# Minibinder design against a Variovorax MarR family regulator

The target is a MarR family DNA-binding transcriptional regulator from Variovorax.

Target sequence: MNSSLGSIYQPSEYRIDDSFAYLIRRILVLTRTTLDARLRQAGGPTGTQWRLLHYLFLRGPLQVAELARLCETDPAGMTRMLDRLVRQGLCQRLRAPADRRVVNVMLTERGRESAKRLAPELQQIQAELLRGFDDSEVGELRGFLERILDNGQTLGGDPG

Starting binder sequence: SSPAEDRVEAARLYREVARIVRGLYPKGSPEWREHMALARRLRREPSVDQLRALAISLQFGLA

The two are predicted to dock like this:
């Protein structure tokens, strides 16, 4: 590794798989894959389909182009995904009352109930990741993470 | 829950969303404006479940 940075913390015998950044990334990846598996196991939508339902739950009815931007997929891919969700009874297309040229996508009752599950599942996963920690340990972890954030906020020369 | 309890909880969740958005995005940025506008709309429409979901989703980049 390039040592021209000199004053950067470099503990002896440091291993790449022990880096705090790698551990943070692994935890976030594990959280997302666990969420996906739990939503799928309960009979819900698969993969990125739950993001679509989630955005409709948060924002209300949206046009296909808006959903494609939020879900970071192209309009053709979004249309195919919507067709599947409509067939599953989770979404429906409706013409706007004020302008029938506008087609909105909205959740059905079943779709709303499915989308409601995402946030509690995330909270449950967080709780399970902290299983066995006491309040003092959680407080210390939070404090260490906040110190890293404080250091990071000064790196751009902006006091904040 | 009663309508009064929902109003109290929505106000609490709105403040929580504001705190989280401030920690993630510069005030006045497009992302800040978008999420705060959504939070304000959800506060006016009694949508405690949606505000809670927004607060949690922001923490995981899913908002």
């Amino acid at each position: 590794m390039n040592s021209s940075l000199g004053s950067i913390y470099q503990p002896s015998e440091y291993r790449i798989d022990d880096s705090f950044a790698y551990l943070i990334r692994r935890i976030l990846v594990l959280t997302r894959t666990t969420l996906d598996a739990r939503l799928r196991q309960a009979g819900g939508p698969t993969g990125t389909q739950w993001r679509l339902l989630h955005y409709l739950f948060l924002r209300g009815p949206l046009q296909v182009a808006e959903l494609a931007r939020l879900c970071e997929t192209d309009p053709a891919g979004m249309t195919r995904m919507l067709d599947r969700l409509v067939r599953q009874g989770l979404c429906q297309r409706l013409r706007a009352p004020a302008d029938r040229r506008v087609v909105n996508v909205m959740l059905t009752e079943r779709g709303r109930e499915s989308a409601k599950r995402l946030a509690p599942e995330l909270q449950q996963i967080q709780a399970e990741l902290l299983r066995g920690f006491d309040d003092s340990e959680v407080g210390e972890l939070r404090g260490f993470l906040e110190r890293i954030l404080d250091n990071g906020q000064t790196l751009g020369g902006d006091p904040g | 829950s009663s309508p009064a309890e929902d109003r109290v909880e929505a106000a609490r969740l709105y403040r929580e969303v504001a705190r989280i958005v401030r920690g993630l995005y510069p005030k006045g940025s497009p992302e800040w404006r978008e999420h705060m506008a959504l939070a304000r709309r959800l506060r006016r429409e009694p949508s405690v479940d949606q505000l809670r979901a927004l607060a949690i989703s922001l923490q995981f980049g899913l908002a």

All structures and binding effects described here are computed predictions, not measurements.

Variant 1. D49S+L54I changes helix 3 of the starting binder, which is the first reference. Asp49 forms a salt bridge with target Lys116, and Leu54 packs on target Leu58. When these swaps are applied, binding is predicted to weaken. Ile54 still meets Leu58, and binder Leu62 gains contact with target Leu122, but Ser49 only grazes target Phe57. The short serine's loss of contact with Lys116 is a plausible cause.

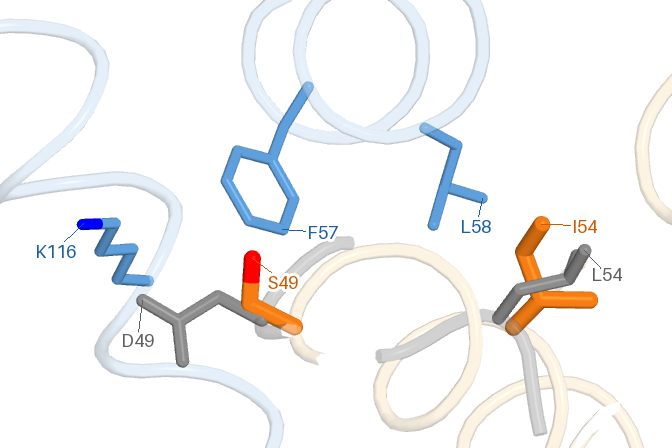
D49S+L54I beside target Phe57, Leu58 and Lys116, with old side chains in gray, new ones in orange and target residues in blue. Throughout, dashed lines are the polar contacts of just the one model drawn; some don't hold up in repeat predictions, and the text doesn't count them.

Variant 2. S57M+F60N replaces two helix 3 residues: Ser57, which hydrogen-bonds to target His54, and Phe60, which lies against target Thr31, Leu122 and Gln126. The pair reduces predicted affinity. Met57 packs on target Trp50, His54 and Leu122, while Asn60 retains only Leu122. The binder's tail also loses its backbone hydrogen bonds to target His54 and Arg59. Methionine's packing apparently cannot repay the lost ring and hydrogen bonds.

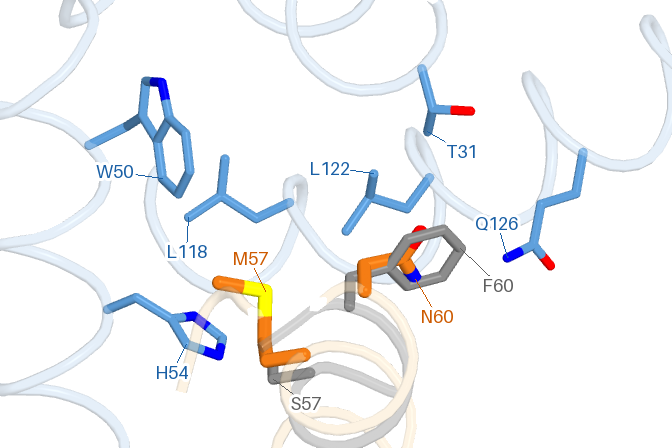
S57M+F60N with target Thr31, Trp50, His54, Leu122 and Gln126.

Variant 3. Q50W+I56M also alters helix 3. Gln50 packs on target Phe57 and hydrogen-bonds to its backbone, and Ile56 rests on target Ala119, Leu122 and Gln123. This variant is expected to associate far less readily than the reference. It cannot be placed reliably on the target, so there are no new contacts to interpret. The bulky tryptophan may not fit where glutamine does.

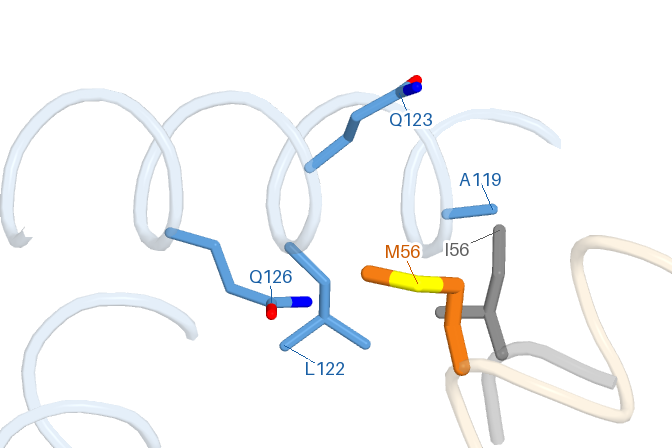
I56M near target Ala119, Leu122, Gln123 and Gln126.

Variant 4. E34D+A63M shortens Glu34 in helix 2, the salt-bridge partner of target Arg59, and enlarges the terminal Ala63, whose backbone hydrogen-bonds to the same arginine. With both applied, modelled binding strengthens, and this variant becomes the reference. Asp34 has no consistent contact, but Met63 settles on target Tyr55 and Leu58. Binder Arg41 adds a hydrogen bond to the Leu58 backbone, and binder Ser57 now packs on target His54, while binder Leu62 loses its hydrogen bond to that histidine. Methionine's cover of a hydrophobic patch is the likeliest gain, though neither swap is tested alone.

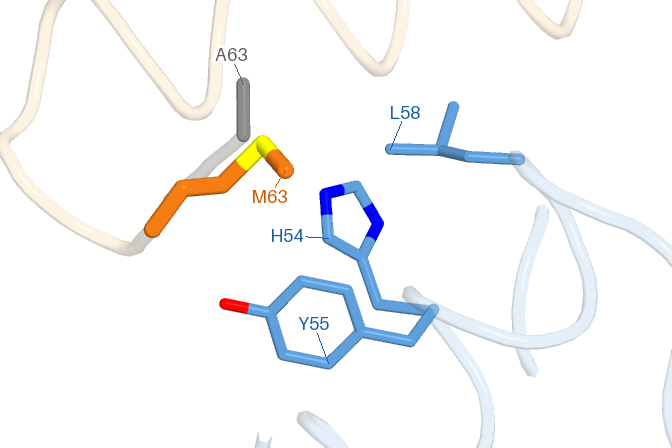
A63M with target His54, Tyr55 and Leu58.

Variant 5. R41W+A53T replaces Arg41 in helix 2, which hydrogen-bonds to the backbone of target Leu58 and Arg59, and Ala53 in helix 3, which sits against target Phe57. The swaps sharply reduce predicted affinity, and no dependable bound arrangement emerges. Tryptophan cannot reproduce arginine's fan of hydrogen-bond donors, and a branched threonine may crowd a close contact. Either could be responsible.

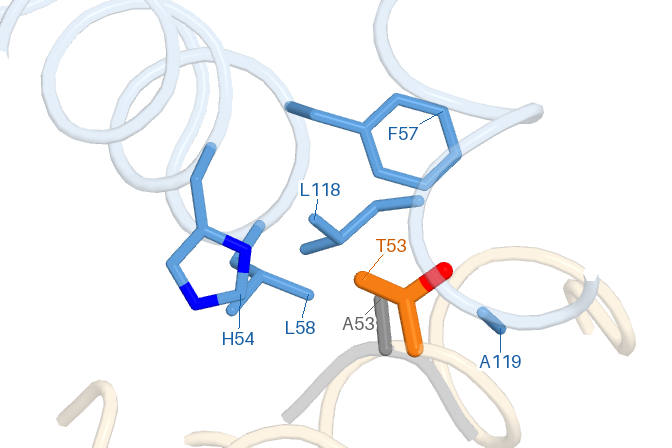
A53T among target His54, Phe57, Leu58, Leu118 and Ala119.

Variant 6. A53F+F60W enlarges Ala53, next to target Phe57, and Phe60, which in this reference touches target Thr31 and Leu122. The variant is predicted to associate less readily. Phe53 reaches target Trp50, His54, Phe57, Leu58, Ala115 and Leu118, and Trp60 adds target Leu28 and Gln126. However, binder Ile56 trades target Leu122 and Gln123 for Leu118, and binder Leu38 leaves target Arg59. The larger rings probably shift the binder from its seat despite their wider reach.

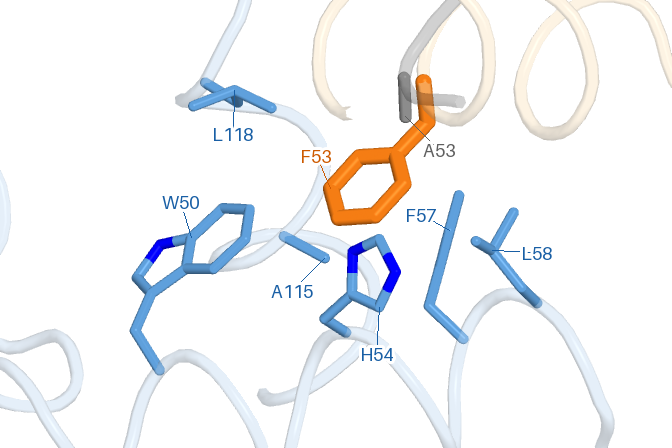
A53F surrounded by target Trp50, His54, Phe57, Leu58, Ala115 and Leu118.

Variant 7. F60Y+M63G adds a hydroxyl to the ring lying on target Thr31 and Leu122, and removes the terminal side chain that covers target Tyr55 and Leu58. Predicted binding weakens. Tyr60 keeps both contacts and hydrogen-bonds to target Gln126. Gly63 offers only a backbone hydrogen bond to Tyr55, and binder Arg41 loses its bond to the Leu58 backbone. The missing methionine packing seems the more likely cost.

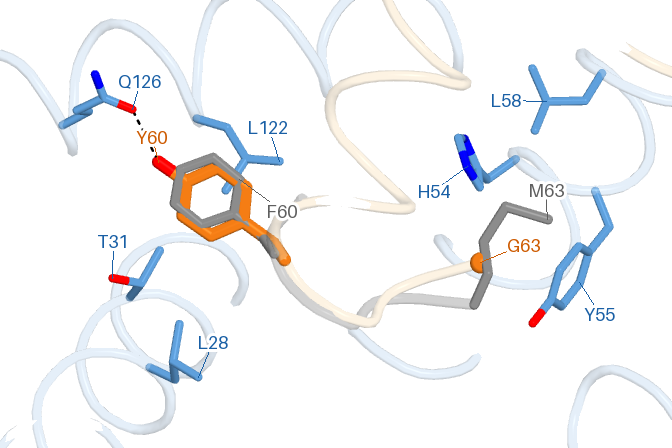
F60Y+M63G with target Thr31, Tyr55, Leu58, Leu122 and Gln126.

Variant 8. R41N+L42S changes neighbors in helix 2. Arg41 bonds to the backbone of target Leu58 and Arg59, and Leu42 just brushes Leu58. The pair greatly reduces computed affinity. Neither new residue holds a contact with the target. Asparagine is probably too short to reach the backbone that arginine binds, and serine may also deprive the binder's own fold of hydrophobic support.

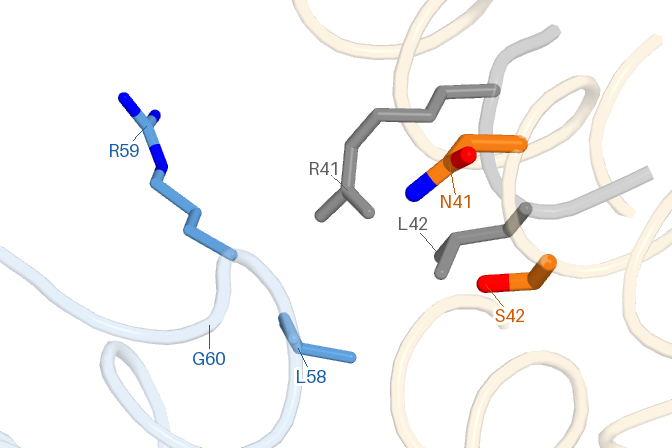
R41N+L42S near target Leu58, Arg59 and Gly60.

Variant 9. L38V+L62E replaces Leu38 in helix 2, which packs on target Leu58 and Arg59, and Leu62 in the tail, which lies against target Arg32, Trp50 and Leu122. This variant is expected to bind much more weakly than the reference. Val38 hardly reaches its partners, and Glu62 exchanges its packing for a salt bridge with target Arg51. One charge pair appears to be poor compensation for two lost hydrophobic contact sites.

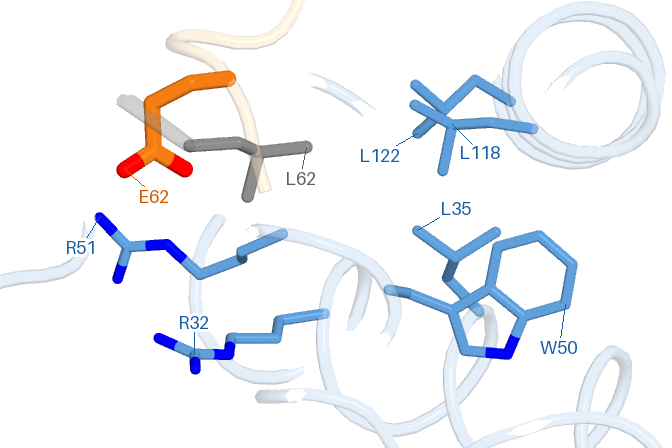
L62E with target Arg32, Trp50, Arg51 and Leu122.

Variant 10. L38M+L62F puts other hydrophobic residues in place of the same leucines, one on target Leu58 and Arg59 and the other on target Arg32, Trp50 and Leu122. With these swaps, the modelled interaction weakens. Met38 preserves its contacts, whereas Phe62 packs on target Arg32 and Leu35, away from Trp50 and Leu122. Shape may therefore matter as well as hydrophobicity.

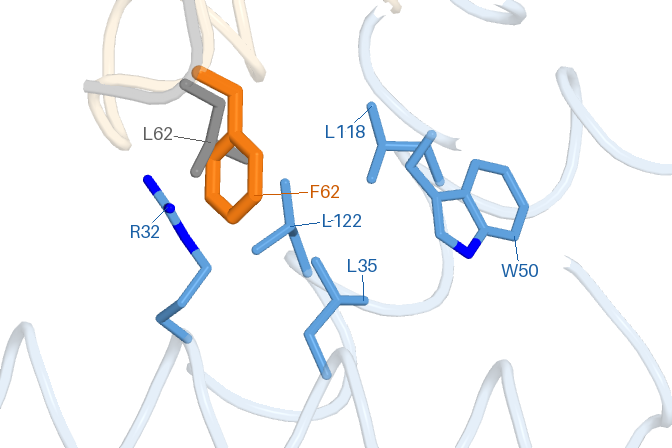
L62F with target Arg32, Leu35, Trp50 and Leu122.

Variant 11. R52M+L62A changes Arg52 in helix 3, which leans on target Ala119, and trims Leu62 from its place by target Arg32, Trp50 and Leu122. The combination lowers predicted affinity. Met52 only skims target Gln123, Ala62 scarcely meets target Leu35 and Leu122, and binder Met63 slips off target Leu58. Alanine is probably too small to hold the tail in place.

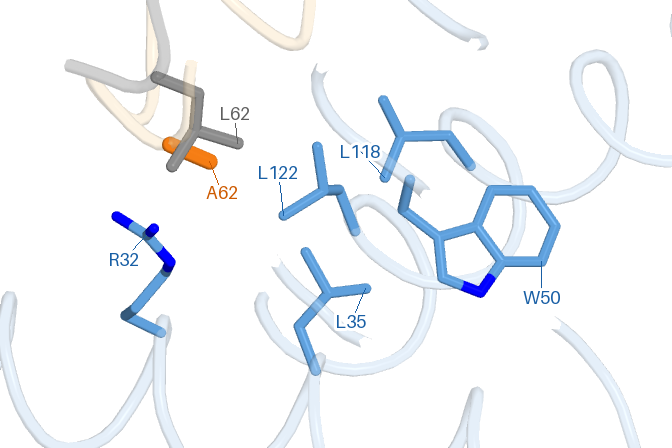
L62A with target Arg32, Leu35, Trp50 and Leu122.

Variant 12. L42I+F60Q replaces Leu42, at the edge of target Leu58, and Phe60, on target Thr31 and Leu122. The variant is predicted to associate less readily than the reference. Ile42 remains peripheral. Gln60 keeps Leu122 and makes a backbone hydrogen bond to target Arg32, but leaves Thr31. As with Asn60, an amide seems a poor stand-in for the ring's broad nonpolar face.

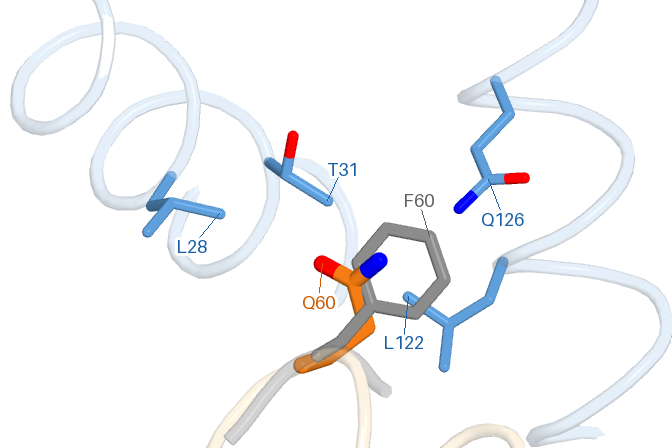
F60Q with target Leu28, Thr31, Leu122 and Gln126.

Variant 13. I56M+L62I swaps Ile56, on target Ala119, Leu122 and Gln123, and Leu62, on target Arg32, Trp50 and Leu122. When both are applied, predicted binding stays about the same, and the reference is retained. Met56 keeps all its partners, while Ile62 keeps only Leu122. Both sites seem to tolerate these similar-sized hydrophobic residues. That points to Q50W as the likelier source of trouble in variant 3.

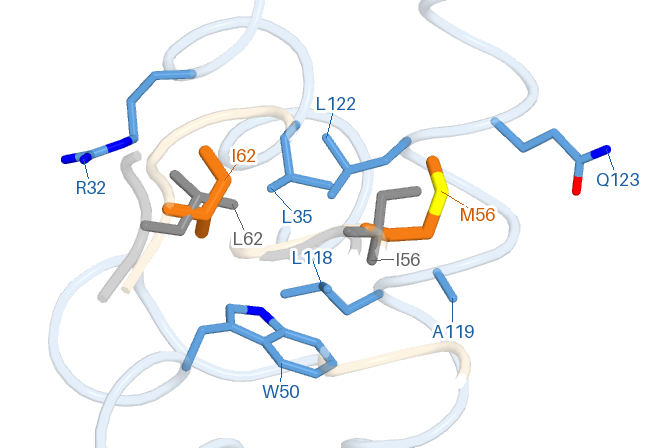
I56M+L62I with target Arg32, Trp50, Ala119, Leu122 and Gln123.

Variant 14. L62N+M63Y changes both tail residues: Leu62, against target Arg32, Trp50 and Leu122, and Met63, against target Tyr55 and Leu58. The pair reduces modelled affinity. Asn62 makes only glancing contact with target Arg51 and Tyr55. Tyr63 moves onto target Arg32, Leu35 and Leu118, hydrogen-bonding to target Asp36 and, through its backbone, to target His54. The tyrosine appears to take over part of leucine's site while abandoning methionine's.

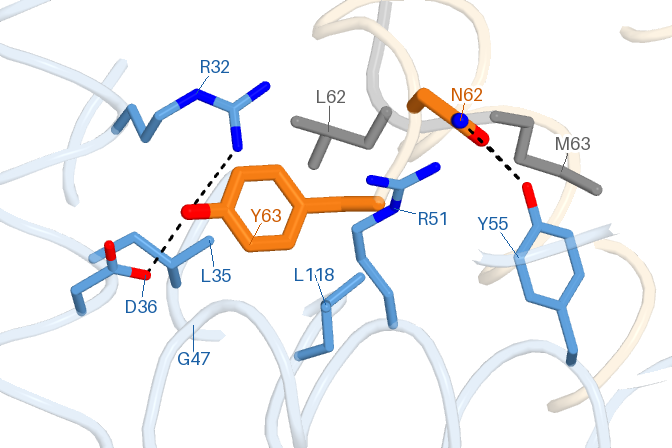
L62N+M63Y with target Arg32, Leu35, Asp36, Arg51, Tyr55 and Leu118, with the old binder laid onto the new pose.

Variant 15. D49Q+R52M removes two charges from helix 3, where Asp49 pairs with target Lys116 and Arg52 touches target Ala119. This variant is expected to associate about as readily as the reference, which stays. Gln49 packs on Lys116, Met52 lightly touches target Ala119 and Gln123, and binder Gln50 loses its hydrogen bond to target Phe57. The salt bridge seems dispensable if the side chain still reaches the lysine.

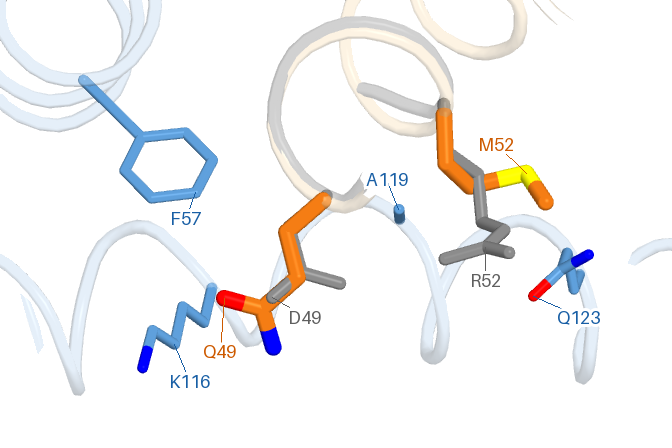
D49Q+R52M with target Phe57, Lys116, Ala119 and Gln123.

Variant 16. D49G+F60I removes the side chain paired with target Lys116 and replaces the ring on target Thr31 and Leu122. Computed binding weakens greatly. Gly49 only grazes target Phe57, and Ile60 holds Leu122 alone. Contacts are lost at both ends of helix 3, and glycine may also destabilize its first turn, which together could explain the size of the drop.

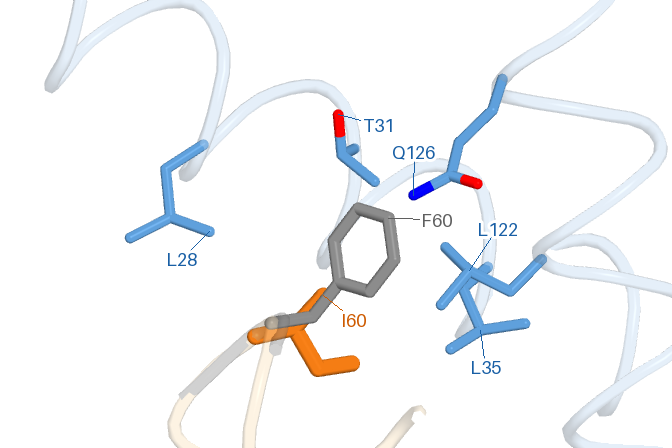
F60I with target Leu28, Thr31, Leu35, Leu122 and Gln126.

Variant 17. A53I+L62M replaces Ala53, against target Phe57, and Leu62, against target Arg32, Trp50 and Leu122. The swaps lower predicted affinity. Ile53 spreads over target Phe57, Leu58, Leu118 and Ala119, Met62 trades Leu122 for target Leu35, and binder Ser57 stops packing on target His54. As with Phe53, extra bulk may hold helix 3 away from the target.

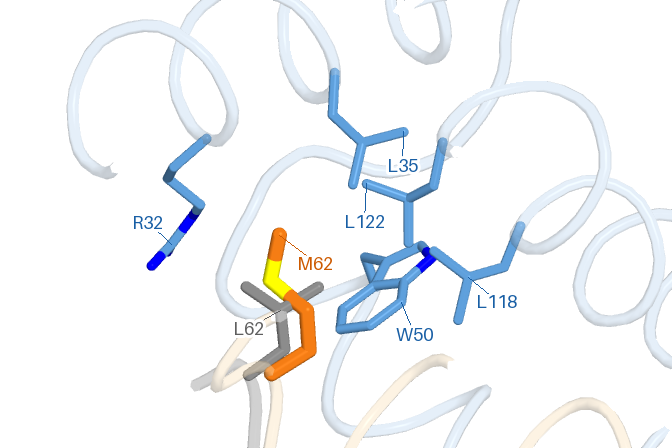
L62M with target Arg32, Leu35, Trp50, Leu118 and Leu122.

Variant 18. L38I+L42F changes the helix 2 leucines, of which Leu38 packs on target Leu58 and Arg59 and Leu42 barely reaches Leu58. The variant is predicted to associate less readily. Phe42 now packs on Leu58, but Ile38, like Val38, makes only faint contact. Side chains that branch close to the backbone seem to lack the reach needed at position 38.

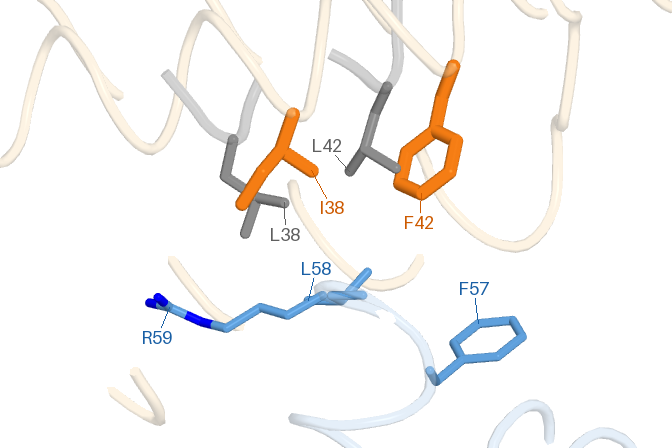
L38I+L42F with target Phe57, Leu58 and Arg59.

Variant 19. S47G+I56V replaces Ser47, a loop residue with no regular target contact, and shortens Ile56, which rests on target Ala119, Leu122 and Gln123. With these swaps, predicted binding strengthens, and the variant becomes the reference. Gly47 stays clear of the target, and Val56 keeps Ala119 and Leu122. Binder Gln50 gains packing on target Leu58 and loses its hydrogen bond to target Phe57. The contacts do not clearly explain the gain, though a freer loop or a smaller side chain might let helix 3 settle better.

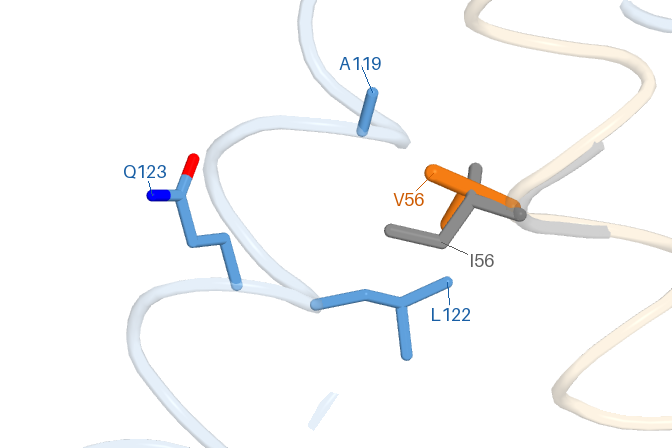
I56V with target Ala119, Leu122 and Gln123.

Variant 19 is the best design overall. It carries E34D+S47G+I56V+A63M, has a confidently modelled interface and is predicted to bind far better than the starting design. In this complex, binder Asp34 does form a salt bridge with target Arg59, and binder Leu62 packs on target Arg32 and Leu118.

Final binder sequence: SSPAEDRVEAARLYREVARIVRGLYPKGSPEWRDHMALARRLRREPGVDQLRALAVSLQFGLM

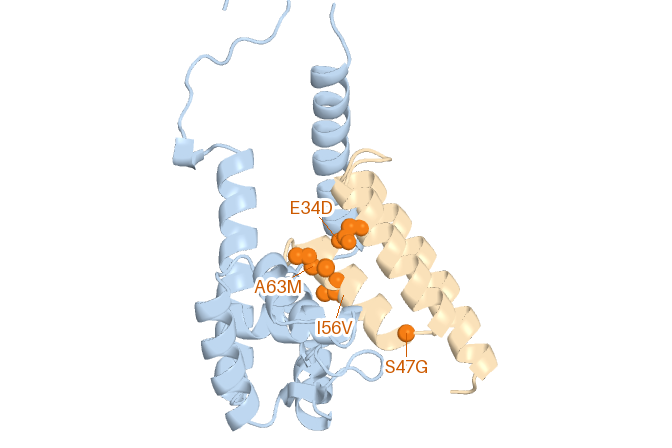
The whole final complex, with the target in pale blue, the binder in pale orange and side chains that differ from the start as orange spheres.

The predictions favor a binder that covers the target's patch at His54, Tyr55, Phe57 and Leu58 and extends to the surface around its Leu122. At target Leu58 and Arg59, they favor binder Leu38 for packing and Arg41 for hydrogen bonds to the backbone, with an acidic residue 34 nearby. Along helix 3, they favor a residue 49 that reaches target Lys116 (Asp or Gln), Gln50 and a small Ala53 against target Phe57, Leu54 on target Leu58, and Ser57 bonded to target His54. Binder position 56 suits a modest aliphatic side chain, with valine in the best design, and position 60 suits phenylalanine spanning target Thr31 and Leu122. The tail does best with Leu or Ile at 62 and Met at 63.

Since every variant pairs two swaps, these preferences are inferences. The predictions argue against replacing Arg41, adding bulk at 50 or 53, putting Val or Ile at 38, shrinking 49, and placing small or polar aliphatic residues at 60 or 62. A wider set of contacts is no advantage in these models when it displaces the packing already in place.